Mutating a minibinder against DNA polymerase III subunit chi

The target was DNA polymerase III subunit chi from Alphaproteobacteria.

Target sequence: MTDVRFYHLTRTRLEDALPVMLGRTLERGGRAVVRLATPARLKALDEWLWTFDDAAFIPHGSEGGQHAADQPVWLTLGEDNPAGAGFLFVGEGAELAGFEAFEVCAVLFDGRVEEAVARARSQWAAVKAAAEAKEPASEAPHALSYWQQNDRGGWVQAQ

Starting binder sequence: MDLEKIMRRAKRVVKPLIQGKKIDPEALKELYEDLKELSKEFPEARKLFEEFEKLYKEWLPTADGNVSEELRKILLEINEFLQKAYEKIKKAQ

Predicted structure:
Amino acid sequence: MTDVRFYHLTRTRLEDALPVMLGRTLERGGRAVVRLATPARLKALDEWLWTFDDAAFIPHGSEGGQHAADQPVWLTLGEDNPAGAGFLFVGEGAELAGFEAFEVCAVLFDGRVEEAVARARSQWAAVKAAAEAKEPASEAPHALSYWQQNDRGGWVQAQ
Amino acid sequence: MDLEKIMRRAKRVVKPLIQGKKIDPEALKELYEDLKELSKEFPEARKLFEEFEKLYKEWLPTADGNVSEELRKILLEINEFLQKAYEKIKKAQ
Repeated sequence: MTDVRFYHLTRTRLEDALPVMLGRTLERGGRAVVRLATPARLKALDEWLWTFDDAAFIPHGSEGGQHAADQPVWLTLGEDNPAGAGFLFVGEGAELAGFEAFEVCAVLFDGRVEEAVARARSQWAAVKAAAEAKEPASEAPHALSYWQQNDRGGWVQAQ
Repeated sequence: MDLEKIMRRAKRVVKPLIQGKKIDPEALKELYEDLKELSKEFPEARKLFEEFEKLYKEWLPTADGNVSEELRKILLEINEFLQKAYEKIKKAQ
């Protein structure tokens, strides 16, 4: 039972949205994994989470660093979750395999890129099929919701 | 009191701690003075600062780039407090 949320980016980039979402996750006492598709994207985000604001930052780590189990945000190319985080953020092109182990799975995709939209639709269909196939009894299906950026850059649930 | 300024100074200390690197001893001394003043204005921060001050004073005789695990953890807790306080003030405005 995972709350799966698809975030359709229309006005900003992932780099603009993600620090805000991570900050809110940490404010609530949550921990997060951020999956990225390539080493270059991981490195860029790693640097950005220290520098996106003059005062604030998102404390984080990644493979090769120290204190993996203590990191409130973990950047990865894989399925590792060394701190036992409950929130998964899936960046553009990254896989959402193993999302069932998380409480929340946020898939962020660039709605201005046809390939990203097509991939997001395929991921949506797969999550929906998995939710419909869940065994009965004490299991709840995955929640599935779809969010679009409004004219002010905020988020409105469309589905 | 300028919370953003204190947070910028805290970043200089906390970032290397998160990365597993040595800290700048002068940055920690500067942060101590900021937090001491902050604790006078915000009673909710006083207990956390008192715990930090004890560990800081144990570190001060050597004042090098290495900190105990206990001092590292309390500095991370202080940073979380600062971040939460900043977000609350921003939301109230």

All structures and effects on binding described here were computed, and none was tested by experiment.

The first design introduced p.Lys29Glu + p.Gln83Met + p.Lys84Arg into the starting binder and was predicted to be advantageous. On binder helix 4, Gln83 had only grazed the target, whereas Met83 packed against target Leu26 and Pro59, plausible partners for a flexible, nonpolar side chain. Binder Arg84 and Glu87 both gained contact with target Glu27, while position 29 stayed off the interface. The separate contributions were unresolved, and all three mutations were kept in the parent, the best design so far and the base for further changes.

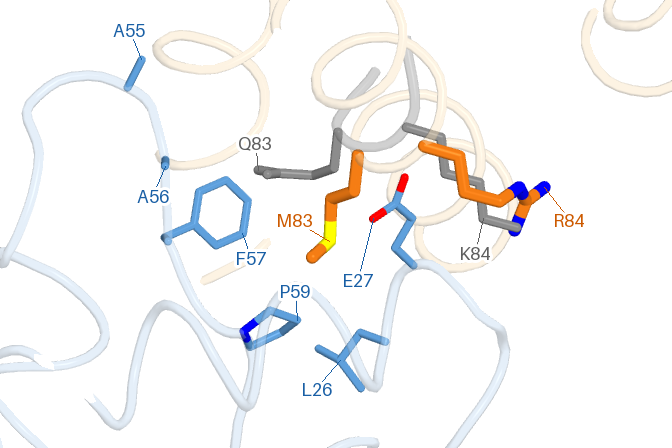
Binder p.Gln83Met + p.Lys84Arg near target Leu26, Glu27 and Pro59, with old side chains gray, new ones orange and target residues blue. Each close-up shows one of several predicted models, with close polar atoms joined by dashes; the description keeps to bonds found in a majority of the models.

With p.Leu17Gln + p.Ile18Phe + p.Glu80Asp, predicted affinity decreased. On binder helix 1, Phe18 still lay against target Trp50 and Pro59 but exchanged His60 for Pro72. Binder Met83 and Arg84 lost their recently acquired packing, so the larger ring may have shifted how the helices sat, although the other mutations could also have contributed. The parent was retained.

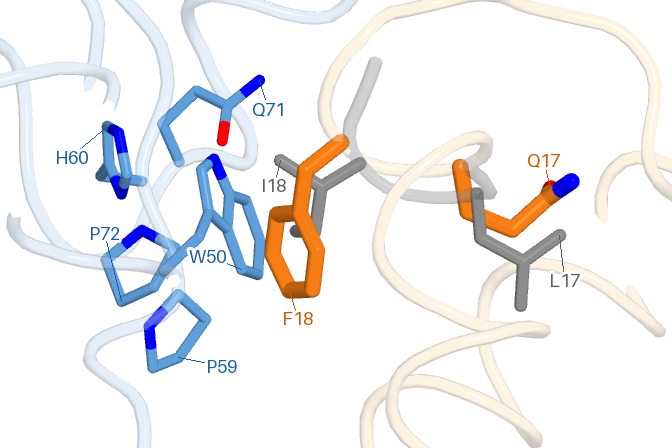
Binder p.Leu17Gln + p.Ile18Phe with target Trp50, Pro59, His60 and Pro72.

The combination p.Lys11Glu + p.Val14Leu + p.Arg84Lys was predicted to be severely damaging and was discarded. In the parent, Lys11 donated hydrogen bonds to the target backbone at Trp50 and Asp53, and both it and Val14 rested on target Phe57. The variant could not be placed reliably on the target. Glutamate cannot replace an ammonium group as a donor to backbone carbonyls, which offered one likely explanation.

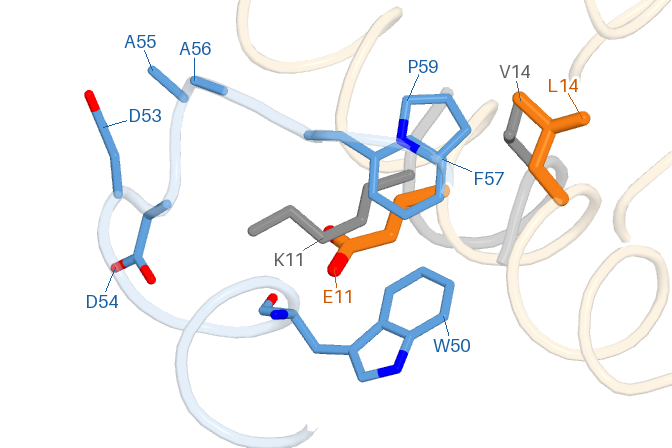
Binder p.Lys11Glu + p.Val14Leu with target Trp50, Asp53 and Phe57.

Next came p.Glu4Lys + p.Gln19Arg + p.Leu76Tyr, which was predicted to be tolerated, with no clear gain. Binder Lys4 formed a salt bridge with target Asp54, Arg19 paired with target Asp46 and Glu47, and Tyr76 met target Asp70. However, the hydrogen bonds from binder Lys11 to target Asp53 and from the binder Ile18 backbone to target Gln71 disappeared, as did Val14's contact with target Phe57. Gains and losses apparently cancelled, and the parent stood.

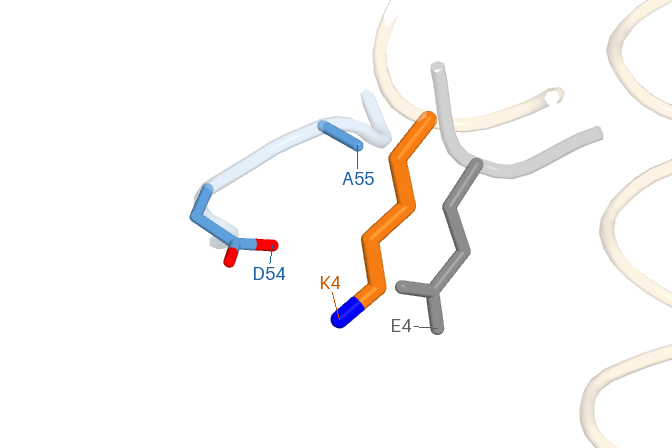
Binder p.Glu4Lys beside target Asp54 and Ala55.

For p.Ile18Val + p.Lys47Glu, predicted affinity increased, and this design became the parent. The smaller Val18 gave up target Pro59 but kept its packing with target Trp50 and His60 and its backbone hydrogen bond to target Gln71. Binder Lys73 gained a salt bridge with target Asp70. Position 47, on binder helix 3, made no stable contact before or after, and the contacts did not reveal which mutation helped.

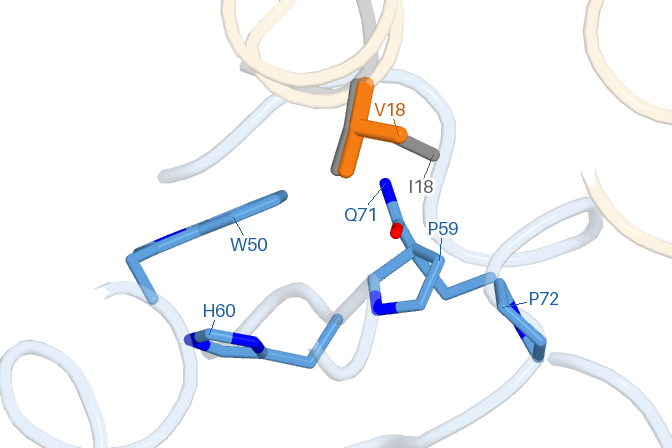
Binder p.Ile18Val among target Trp50, Pro59, His60 and Gln71.

Introducing p.Gln19Arg + p.Leu76Tyr + p.Glu80Tyr decreased predicted affinity sharply, and the design was dropped. None of these binder positions had more than a glancing contact in the parent, and the variant yielded no trustworthy complex to inspect. Arg19 and Tyr76 had been tolerated earlier in another background, so suspicion fell on the bulky Tyr80, or on having two tyrosines a helical turn apart.

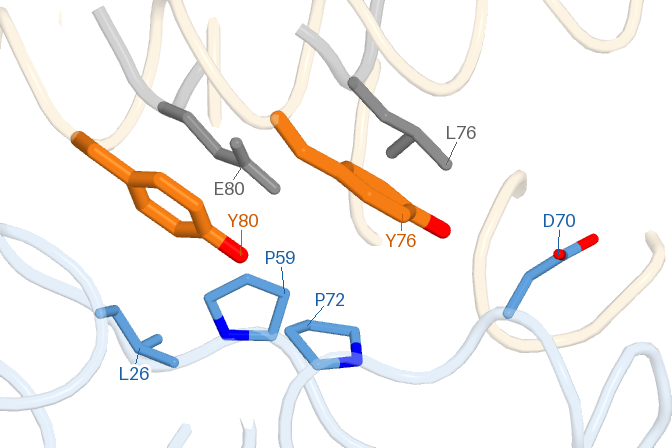
Binder p.Leu76Tyr + p.Glu80Tyr with target Leu26, Pro59, Asp70 and Pro72.

The pair p.Val18Ile + p.Met83His was predicted to be strongly damaging and was not kept. Ile18 regained target Pro59 in place of His60. Binder His83 left the target's Leu26 and Pro59 and instead lay against target Phe57, hydrogen bonding to its backbone. Since isoleucine had served at position 18 in earlier parents, losing methionine's hydrophobic packing seemed the likelier main cause, though the reversion may have added to the cost.

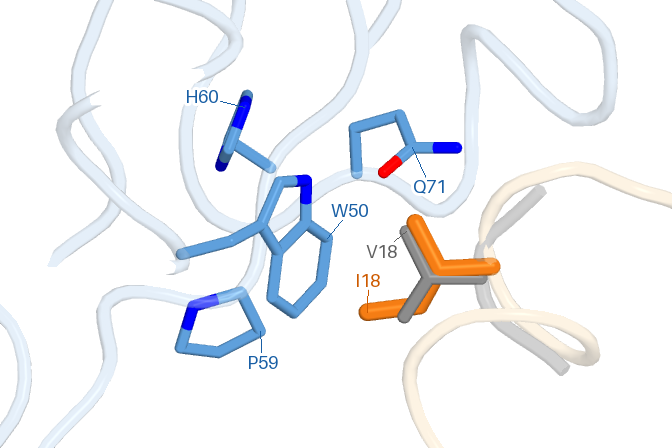
Binder p.Val18Ile with target Trp50, Pro59, His60 and Gln71.

When the parent received p.Arg8Glu + p.Val14Leu + p.Gly20Asn, predicted affinity decreased greatly. No dependable binding arrangement emerged, and the design was set aside. Binder Arg8 had lain against target Asp54 and Ala55, where glutamate might be repelled by the aspartate. Leu14 might have crowded target Phe57, and replacing Gly20 might have strained a binder loop near target Gln66 and His67. These possibilities could not be separated.

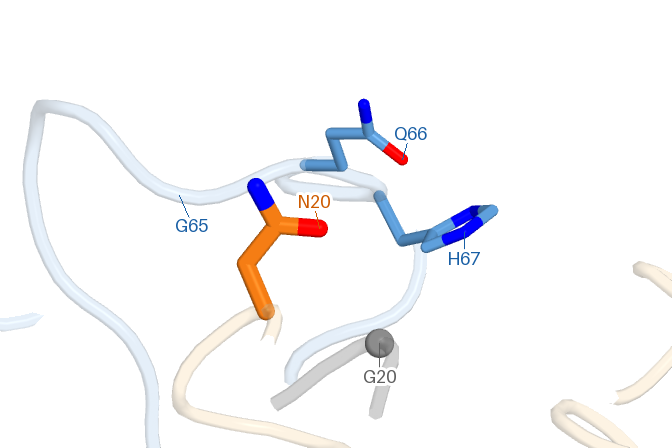
Binder p.Gly20Asn near target Gly65, Gln66 and His67.

A design carrying p.Met7Tyr + p.Ala10Ser + p.Lys73Glu was predicted to be highly damaging, leaving the parent in place. Its position on the target was uncertain, so only the old contacts offered clues. Binder Met7 had packed against target Ala55, and Ala10 had brushed target Phe57, a nonpolar patch that may not welcome added bulk or hydroxyl groups. Glu73 also reversed the charge that had paired with target Asp70.

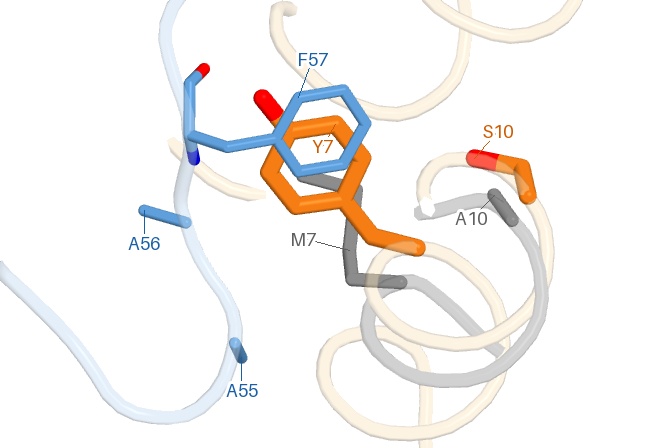
Binder p.Met7Tyr + p.Ala10Ser, laid onto the parent's pose, with target Ala55, Ala56 and Phe57.

The mutations p.Glu4Lys + p.Pro43Glu + p.Asn79Ala were predicted to be advantageous and together defined a new parent. Binder Lys4 and Arg8 both formed salt bridges with target Asp54. Ala79 kept asparagine's contact with target Phe57 using a smaller, nonpolar side chain, and binder Ala10 now packed there too. Binder Lys11 added a hydrogen bond to the target Ala56 backbone, while Lys73 lost its salt bridge and position 43 remained outside the interface. Lys4 had appeared before without a net gain, so it could not be credited alone.

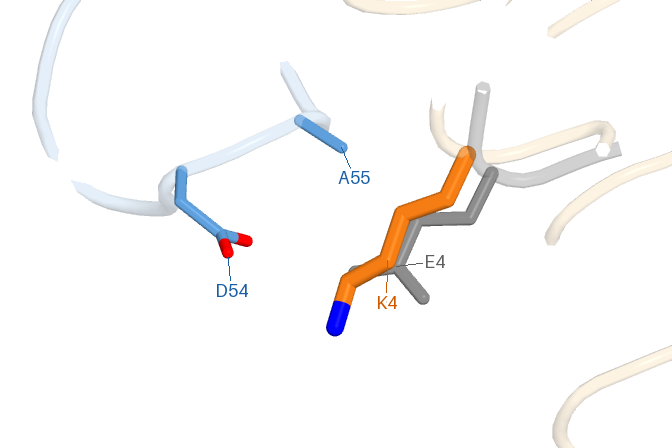
Binder p.Glu4Lys with target Asp54 and Ala55.

After p.Arg72Lys + p.Glu80Gln + p.Arg84Lys, all on binder helix 4, predicted affinity decreased. Lys72 still touched target His67 but lacked arginine's salt bridge to target Asp70, and neutral Gln80 traded a salt bridge with target Arg31 for packing against target Pro72. Lys84 kept target Glu27 and added Leu26. Farther away, binder Lys4 lost its salt bridge and Val14 slipped off target Phe57. New contacts around target Gln66 and His67 apparently did not compensate, and these conservative-looking mutations were rejected.

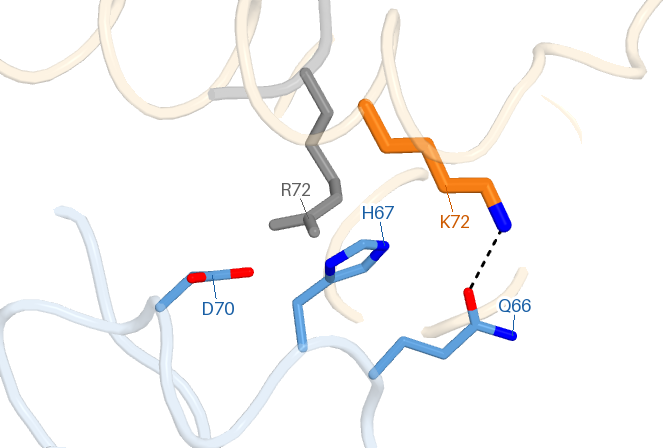
Binder p.Arg72Lys with target Gln66, His67 and Asp70.

The set p.Lys11Val + p.Ala79Trp + p.Glu87Lys was predicted to be very damaging and went no further. No credible complex was obtained. Valine could not supply Lys11's hydrogen bonds to the target backbone, and tryptophan may have been too large for Ala79's place against target Phe57. Any benefit from removing the like charge of binder Glu87 near target Glu27 was hidden.

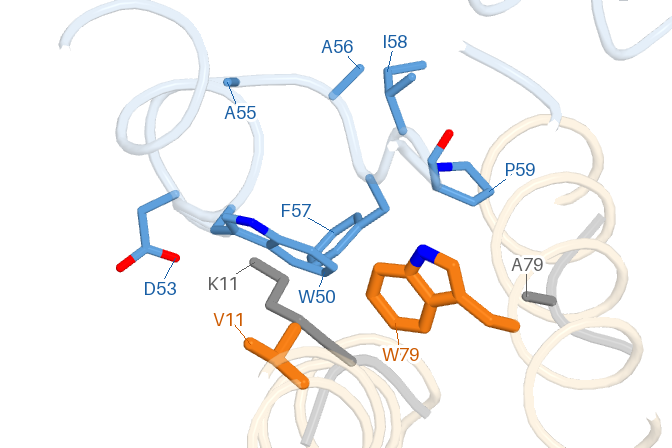
Binder p.Lys11Val + p.Ala79Trp with target Trp50, Asp53, Phe57 and Pro59.

With p.Arg8Val + p.Lys11Glu + p.Leu76Lys, predicted affinity decreased steeply, and the parent was kept. The binding mode was unresolved, but the mutations removed both Arg8's charge beside target Asp54 and Lys11's hydrogen-bond donor. Binder helix 1 probably no longer complemented this acidic target loop. Binder Leu76 had only skimmed target Pro59 and Asp70, so its part was unclear.

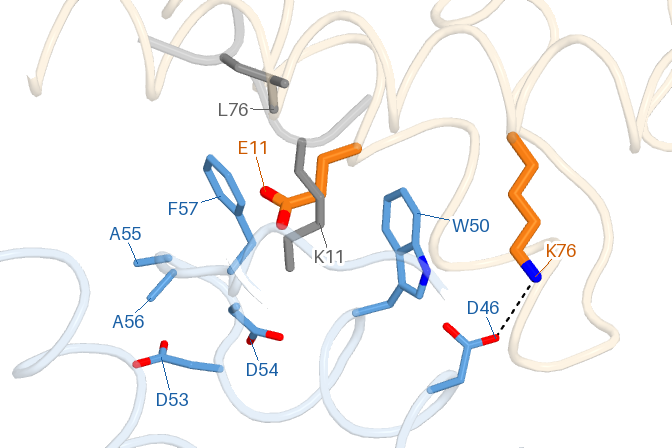
Binder p.Lys11Glu + p.Leu76Lys with target Trp50, Asp53, Asp54 and Phe57.

The design p.Lys11Met + p.Lys15Ala was predicted to be severely damaging and was abandoned. It too lacked a well-defined placement. Methionine resembles lysine's long hydrocarbon stem but has no ammonium group, suggesting that packing against target Phe57 was not enough at binder position 11. However, Ala15 also removed most of a side chain that had rested on target Trp50, so the blame could have been shared.

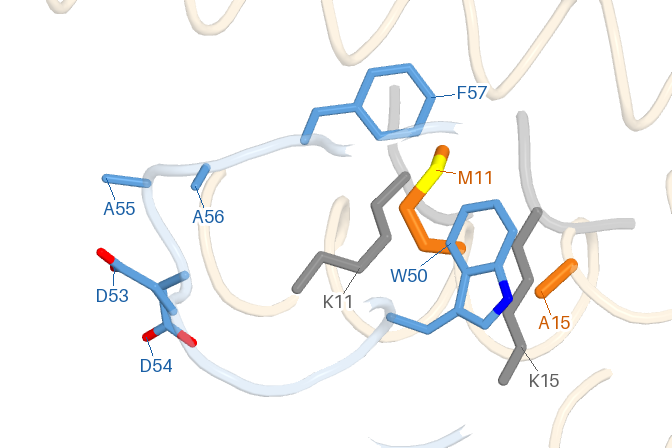
Binder p.Lys11Met + p.Lys15Ala with target Trp50, Asp53, Ala56 and Phe57.

Making p.Lys15Glu + p.Val18Leu + p.Lys73Tyr left predicted affinity essentially unchanged, and the parent was not replaced. Binder Glu15 lay against target Trp50 as lysine had, suggesting that this contact needed no positive charge. Leu18 kept valine's contacts and added packing with target Pro59 and Gln71, while binder Leu76 settled against target Pro59 and Pro72. Tyr73 made no lasting contact. The extra packing brought no net benefit.

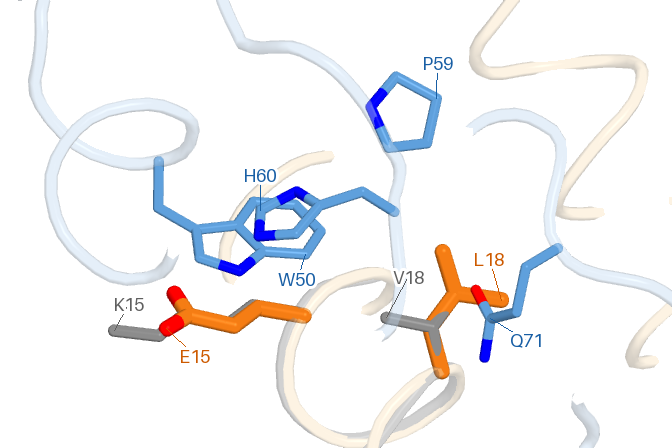
Binder p.Lys15Glu + p.Val18Leu with target Trp50, Pro59 and Gln71.

For p.Lys15Arg + p.Lys73Asn, predicted affinity decreased, and neither mutation was kept. Binder Arg15 retained the contact with target Trp50 and added a salt bridge to target Glu47, while position 73 remained at the fringe of target Asp70. The contacts did not explain the loss.

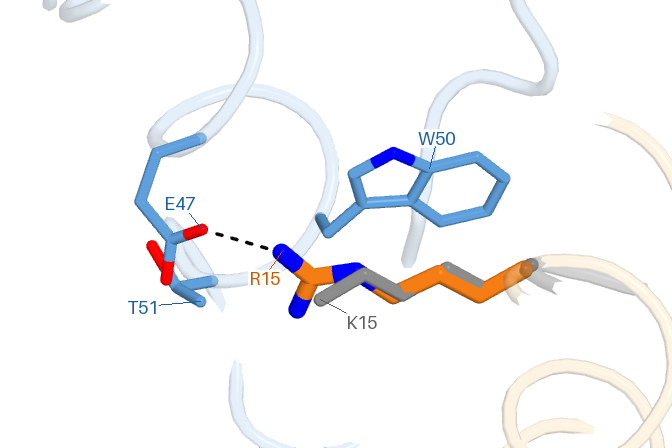
Binder p.Lys15Arg beside target Glu47, Trp50 and Thr51.

The best design overall was therefore the tenth, which differed from the start by p.Glu4Lys + p.Ile18Val + p.Lys29Glu + p.Pro43Glu + p.Lys47Glu + p.Asn79Ala + p.Gln83Met + p.Lys84Arg. Its predicted binding was far better than that of the starting binder, and its interface was modeled with confidence.

Final binder sequence: MDLKKIMRRAKRVVKPLVQGKKIDPEALEELYEDLKELSKEFEEARELFEEFEKLYKEWLPTADGNVSEELRKILLEIAEFLMRAYEKIKKAQ

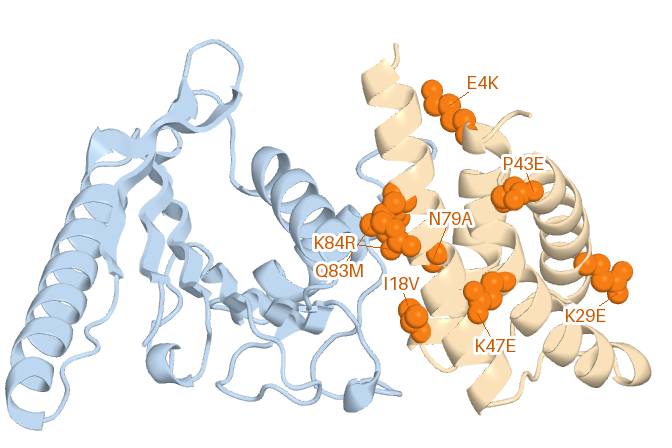
The whole final complex, with the target pale blue, the binder pale orange and side chains that differ from the start as orange spheres.

Taken together, the predictions favored a binder whose helices 1 and 4 covered the target from Trp50 to Pro59, although no mutation was examined alone. On helix 1, they favored positive side chains at positions 4 and 8 for target Asp54, and lysine at 11 to donate hydrogen bonds to the target backbone. Nonpolar binder Met7, Ala10, Val14 and Ala79 surrounded target Phe57, and an aliphatic residue at 18, such as valine or leucine, suited target Trp50. On helix 4, they favored Met83 against target Leu26 and Pro59, with Arg72 and Glu80 paired to target Asp70 and Arg31.

The predictions disfavored designs that replaced binder Lys11, enlarged the side chains around target Phe57, put an aromatic ring at position 18 or 80 or histidine at 83, or gave up the salt bridges at both 72 and 80. Extra salt bridges toward target Asp46 and Glu47 came with no predicted gain, so preserving the central hydrogen bonds and packing appeared to matter more than adding contacts at the edge.